# Nanobody design against a Cystobacterineae uracil-DNA glycosylase-like domain-containing protein

Target sequence, possibly a single domain of the protein: MVAEVRPRMIIALGPVAAQAFLGVGFRMHLSRGQLLDTRWAEGWMATFDPEAVLRLPEGRARAEARIHFEADLRSAAAWLRQRLTGEARARRVEGP

Starting nanobody (VHH) sequence: EVQLVESGGGLVQAGGSLRLSCVASGIILSRNIMAWYRQPPGNERDWVATIIRGRTNYADSVKGRFTVSRDNAKNTLYLQMNSLEPEDTATYYCWDLYNNIWGQGTLVTVSS

A model of the two together, with the target as the first chain:
Amino acid sequence: MVAEVRPRMIIALGPVAAQAFLGVGFRMHLSRGQLLDTRWAEGWMATFDPEAVLRLPEGRARAEARIHFEADLRSAAAWLRQRLTGEARARRVEGP
Amino acid sequence: EVQLVESGGGLVQAGGSLRLSCVASGIILSRNIMAWYRQPPGNERDWVATIIRGRTNYADSVKGRFTVSRDNAKNTLYLQMNSLEPEDTATYYCWDLYNNIWGQGTLVTVSS
Repeated sequence: MVAEVRPRMIIALGPVAAQAFLGVGFRMHLSRGQLLDTRWAEGWMATFDPEAVLRLPEGRARAEARIHFEADLRSAAAWLRQRLTGEARARRVEGP
Repeated sequence: EVQLVESGGGLVQAGGSLRLSCVASGIILSRNIMAWYRQPPGNERDWVATIIRGRTNYADSVKGRFTVSRDNAKNTLYLQMNSLEPEDTATYYCWDLYNNIWGQGTLVTVSS
């Protein structure tokens, strides 16, 4: 018997990818950057498509959009670190 | 459902003015990154302006002539175009970066 493997984290890039998981009712501006526990991963998060950032011209507009994208990724990384740290502590055996 | 609907395009003489509207539904404009693009006949879509939380940026070719504004109560984005030139002839689109949604566009024709 092979155990089913479920990734710890999934990051959906862009609304099309996110809607493939959560449906056509998904709204990027309301849900980007939120960590959700879904049937596909304990840490599911959507952020906007990085290709859309590149559609903006080089300069202030692109730089600001990039900051929001990077903040979403940092949030995901922080969540993952907290999960891994908590699991490491839980595995340690402490005798009475 | 996210929808963007542009309006206000039309035929105008050089030196004239037009105000374009982009009415949004299914998004909150003030919480989004919005832009105006234009596609001249037979050419690629070009960036015109961006608004991010009230900060605006413009292409060099339109600075001083075009102004982006927003009415949050009507969830509507505006592009005020002054001192129009024949080179401004294009289909104008509003764009929602977060949801990657374009409107259908509104045609602006500037005659000599």

The site spanned helices and loops of the target. In the starting model, the binder's CDR1 lay beside target R27 and H29, and CDR2 faced target R60, A61, E64 and H68. CDR3 covered a hydrophobic patch formed by target M28, F48, A52 and L56, while framework aromatics met target R55 and P57.

Residues are numbered sequentially along each chain, without an antibody numbering scheme, and all replacements were in the binder. The structures and every shift in binding were computed, and none was checked by experiment. Each round was compared with the parent sequence, meaning the best design up to that point.

## Round 1: R55F

R55F in CDR2 left predicted affinity about the same. The binder's arginine had formed a salt bridge with target E64, whereas the phenylalanine lay against target R60. Nearby, binder I33 gained contact with target L56, and binder R53 lost its hydrogen bond to target H68. New packing may have offset the lost polar contacts. The parent sequence was kept.

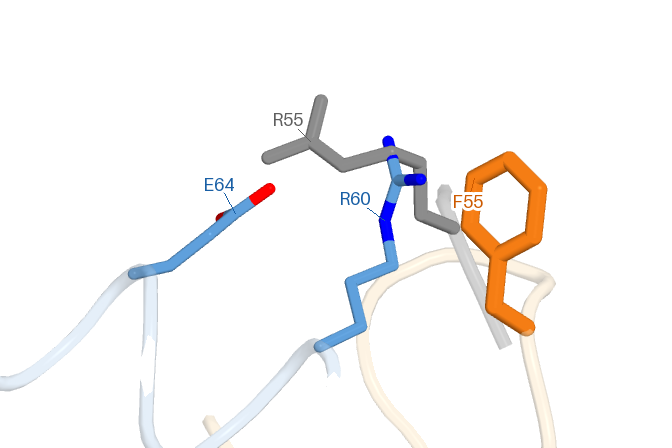
R55F is shown with the old side chain in gray, the new one in orange, and target R60 and E64 in blue. These views use one predicted model apiece and draw its polar contacts as dashes; some don't hold up in repeat predictions, and the text doesn't count them.

## Round 2: L97I and N99R

The CDR3 pair L97I and N99R came out behind in the prediction and was dropped. In the parent sequence, L97 rested on target F48, A52 and L56, and N99 hydrogen-bonded to the backbone of target M28. The variant could not be placed reliably, so its contacts were unknown. A β-branched side chain may have fitted the patch poorly, or the arginine may have been repelled by target R27, but the two effects could not be separated.

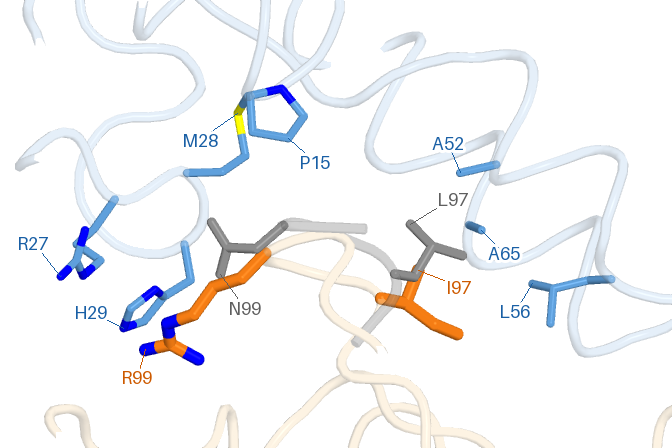
L97I and N99R are overlaid on the parent's pose, near target R27, M28, A52 and L56.

## Round 3: N57E

Computed binding went up with N57E in CDR2. The asparagine had simply touched target R60. The longer glutamate lay along target G59 and R60 and hydrogen-bonded to the backbone of R60 and A61. A carboxylate suits the exposed amide groups at the start of a helix, which probably outweighed the hydrogen bonds lost elsewhere, to target H29 and H68. N57E was carried forward.

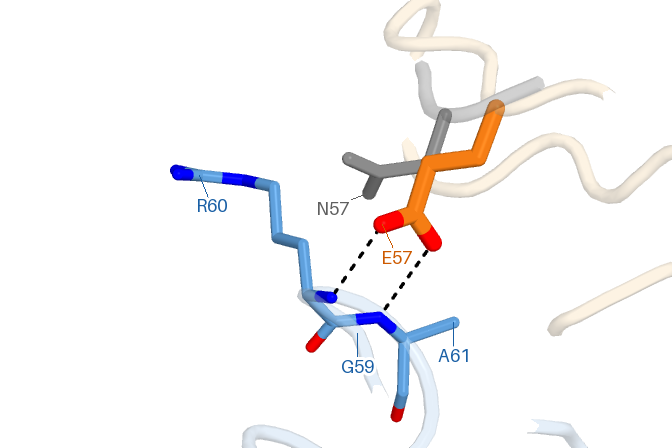
N57E is shown beside target G59, R60 and A61.

## Round 4: I27L

The calculation was essentially indifferent to I27L in CDR1. The isoleucine had sat against target H29, and the leucine only grazed it, suggesting that this contact contributed little. The parent sequence kept I27.

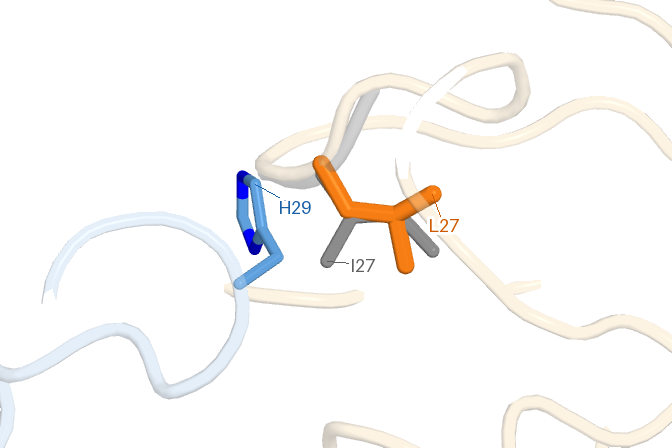
I27L appears next to target H29.

## Round 5: N32Y and R55F

Predicted affinity was higher with N32Y in CDR1 and R55F in CDR2 together. Binder N32 had had no steady partner, but the tyrosine reached target H68, making both side-chain contact and a hydrogen bond. Binder R55 had by now settled close to the like-charged target R60, and phenylalanine kept that contact without the repulsion. Binder I33 also gained target L56, although some contacts with target R27 and H29 fell away.

R55F alone had been neutral in round 1, but in a different parent sequence, so the gain could not be assigned to either replacement. Both were carried forward.

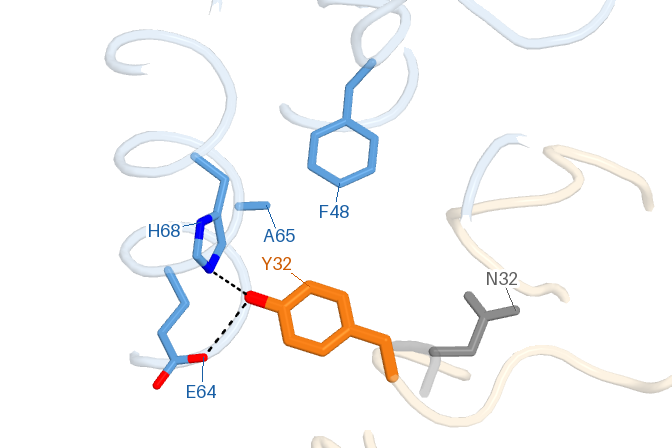
N32Y is shown with target F48, E64, A65 and H68.

## Round 6: F55K and L97A

Combining F55K in CDR2 with L97A in CDR3 sent computed binding sharply down. In the parent sequence, F55 leaned on target R60, and L97 on target F48 and A52. No dependable model of the variant's complex emerged. Added positive charge and lost hydrophobic bulk were both plausible causes, and this round alone could not distinguish them. Neither replacement was kept.

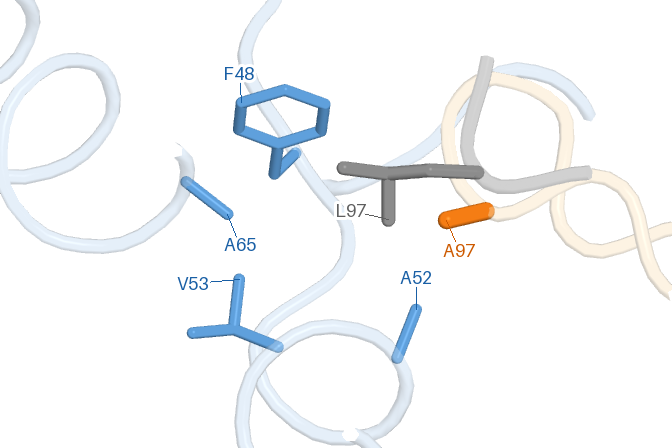
L97A is shown among target F48, A52, V53 and A65.

## Round 7: N100H

N100H in CDR3 was disfavored by the calculation and discarded. The asparagine had touched target P15 and hydrogen-bonded to target R55. Histidine gave up both and lay against target D49 and A52, which apparently did not make up for the missing hydrogen bond.

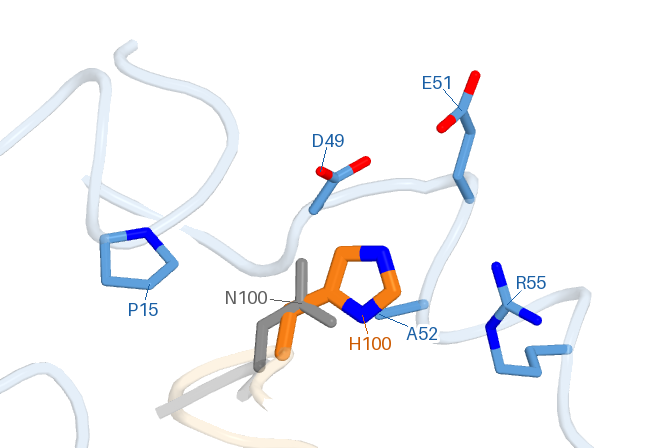
N100H appears with target P15, D49, E51, A52 and R55.

## Round 8: T50L and F55V

With T50L and F55V, both in CDR2, predicted affinity was lower. Binder T50 had only brushed target L56 and A61, and leucine made fuller contact with target P57 and A61. The valine, however, scarcely reached target R60, and binder E57 lost its hold on target G59 and R60, including a backbone hydrogen bond. These losses may have outweighed the gains, among them a hydrogen bond from binder N100 to target D49. Neither replacement was tested alone, and the parent sequence stood.

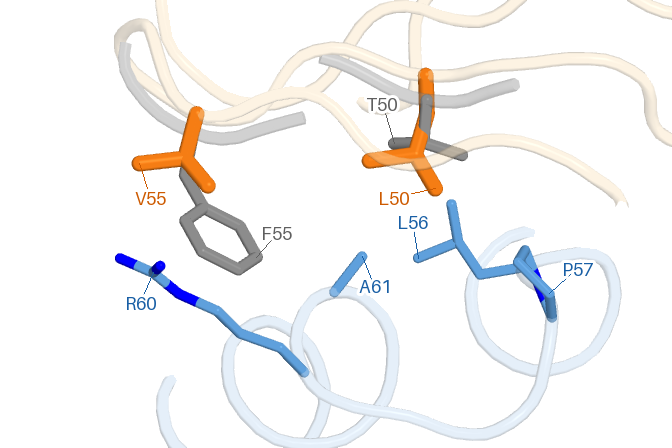
T50L and F55V are shown with target L56, P57, R60 and A61.

## Round 9: F55K

On its own, F55K came out behind in the prediction. Lysine still lay against target R60, as phenylalanine had, and binder I52 gained contact there too, so the contacts did not explain the drop. A positive charge near the target's arginine was one possible cost. The binder kept F55.

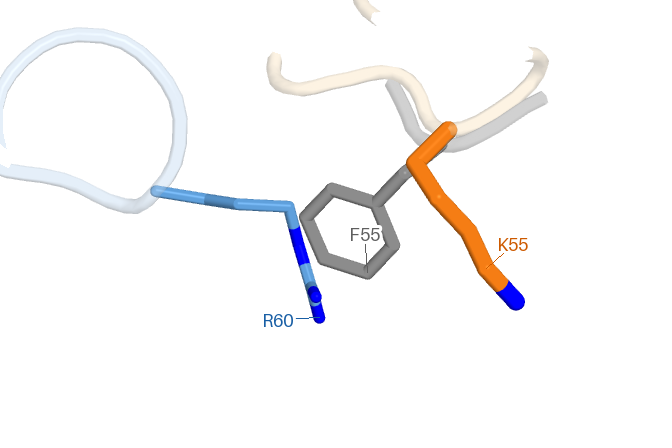
F55K is shown beside target R60.

## Round 10: L97A

Predicted affinity was far lower with L97A alone, and the replacement was rejected. The leucine had covered target F48 and A52, while the alanine variant had no reliable placement on the target. A methyl group was probably too small to fill this hydrophobic patch. L97A could therefore have accounted for the large loss in round 6 by itself, although F55K also carried a cost.

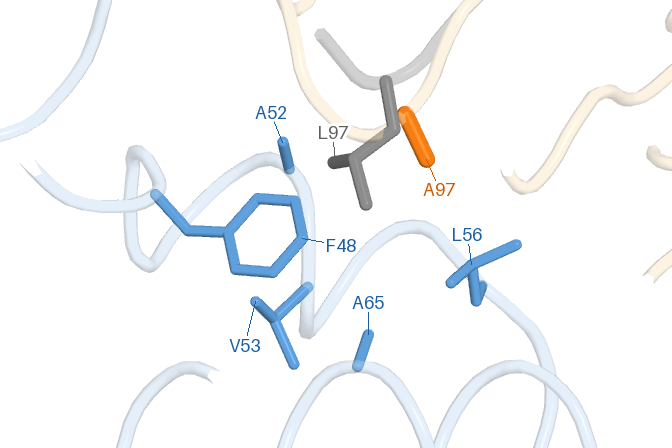
L97A appears with target F48, A52, V53, L56 and A65.

## Round 11: I33M and N100A

The calculation strongly disfavored I33M in CDR1 paired with N100A in CDR3. Binder I33 had contacted target L56 and A61, whereas methionine left L56 and extended along target A61, E64 and A65. Alanine lost the asparagine's hydrogen bond to target R55 and only skimmed target P15 and A52. The missing bond echoed round 7, but the methionine may also have contributed. Both were dropped.

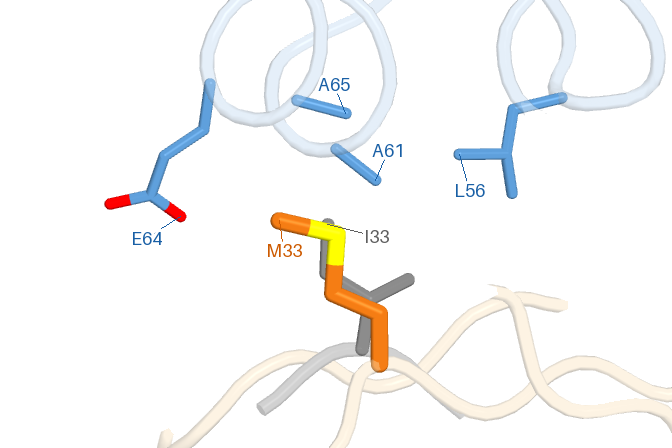
I33M is shown with target L56, A61, E64 and A65.

## Round 12: Y98H

Y98H in CDR3 came out about level with the parent sequence in the prediction. Histidine kept the tyrosine's contacts with target M28, H29 and F48 but did not reach target R32. A smaller ring seemed sufficient here, and that outer contact dispensable. The binder retained Y98.

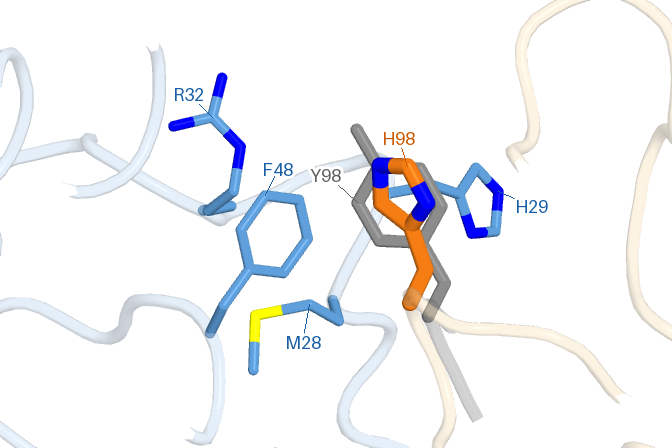
Y98H is shown among target M28, H29, R32 and F48.

## Round 13: N100M

Computed binding went down with N100M. Methionine kept the contact with target P15 and added target D49 and A52, but lacked the asparagine's hydrogen bond to target R55. As with histidine, extra packing seemed a poor exchange for that polar contact, and the parent sequence was unchanged.

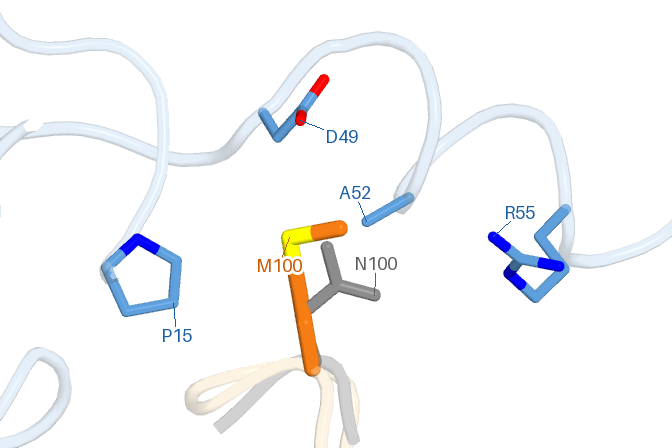
N100M appears beside target P15, D49, A52 and R55.

## Round 14: R53L and F55I

The CDR2 pair R53L and F55I lowered predicted affinity and was not kept. Binder R53 had formed a salt bridge with target E64, whereas leucine found no lasting partner. Isoleucine preserved the phenylalanine's contact with target R60. The lost salt bridge was a plausible cause, though removing the aromatic ring may have mattered too.

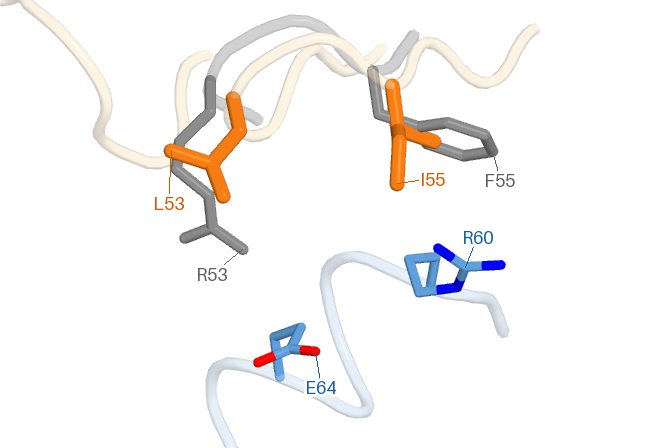
R53L and F55I are shown with target R60 and E64.

## Round 15: N100Y

N100Y came out far behind in the prediction and was set aside. Tyrosine rested on target P15 and A52 and, like every other replacement tried here, lost the hydrogen bond to target R55. Its bulk may explain why it fared worse than histidine or methionine, although the contacts did not establish this.

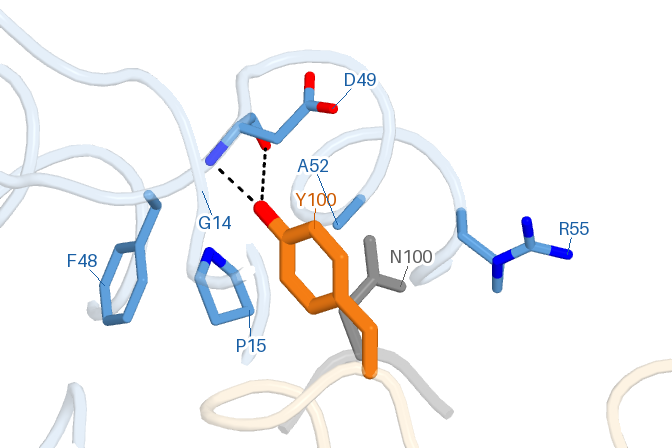
N100Y is shown with target G14, P15, F48, D49, A52 and R55.

## Round 16: N99E

N99E in CDR3 was favored by the calculation. In the parent sequence, the asparagine only grazed target P15. Glutamate lay against target R27 and M28 and hydrogen-bonded to the backbone of target M28 and H29, as well as to that histidine's side chain. Binder V2 also regained contact with target R27. As in round 3, a carboxylate meeting backbone amides was the likely benefit, perhaps helped by the nearby positive charge. N99E was carried forward.

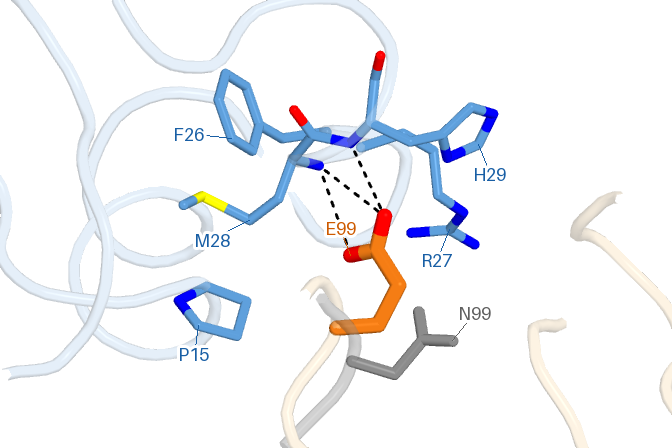
N99E appears with target P15, F26, R27, M28 and H29.

## The final design

Best sequence overall: EVQLVESGGGLVQAGGSLRLSCVASGIILSRYIMAWYRQPPGNERDWVATIIRGFTEYADSVKGRFTVSRDNAKNTLYLQMNSLEPEDTATYYCWDLYENIWGQGTLVTVSS

This design carried N32Y, R55F, N57E and N99E. Its predicted affinity was far higher than that of the starting nanobody, and its interface was modelled with confidence. In this model, binder Y32 hydrogen-bonded to target H29 instead of H68, so its exact partner remained uncertain.

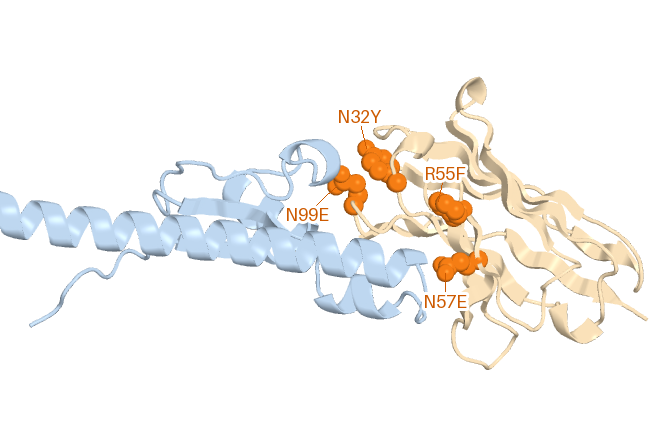
The whole final complex is shown with the target in pale blue, the binder in pale orange, and side chains that differ from the start as orange spheres.

## What this target wants from a binder

At the center, the predictions favored leucine at binder position 97, against target F48, A52 and V53, with either a tyrosine or a histidine ring at 98. They also favored asparagine at binder position 100, probably for its hydrogen bond to target R55. Binder Y37, W47, W95 and W102 covered the target stretch from R55 to P57, but were never varied.

On either side, the predictions favored glutamates at binder positions 57 and 99, where they met the target backbone at R60 and A61 and at M28 and H29, respectively. Binder Y32 and F55 were favored as a pair. Keeping binder R53 opposite target E64 also looked useful, though the evidence came from a double replacement.

The calculation most clearly disfavored shrinking binder L97 to alanine and exchanging binder N100 for a larger side chain, especially tyrosine. It also disfavored lysine at binder position 55, beside target R60. Variants that touched more of the target often still fell behind when they gave up a well-placed hydrogen bond.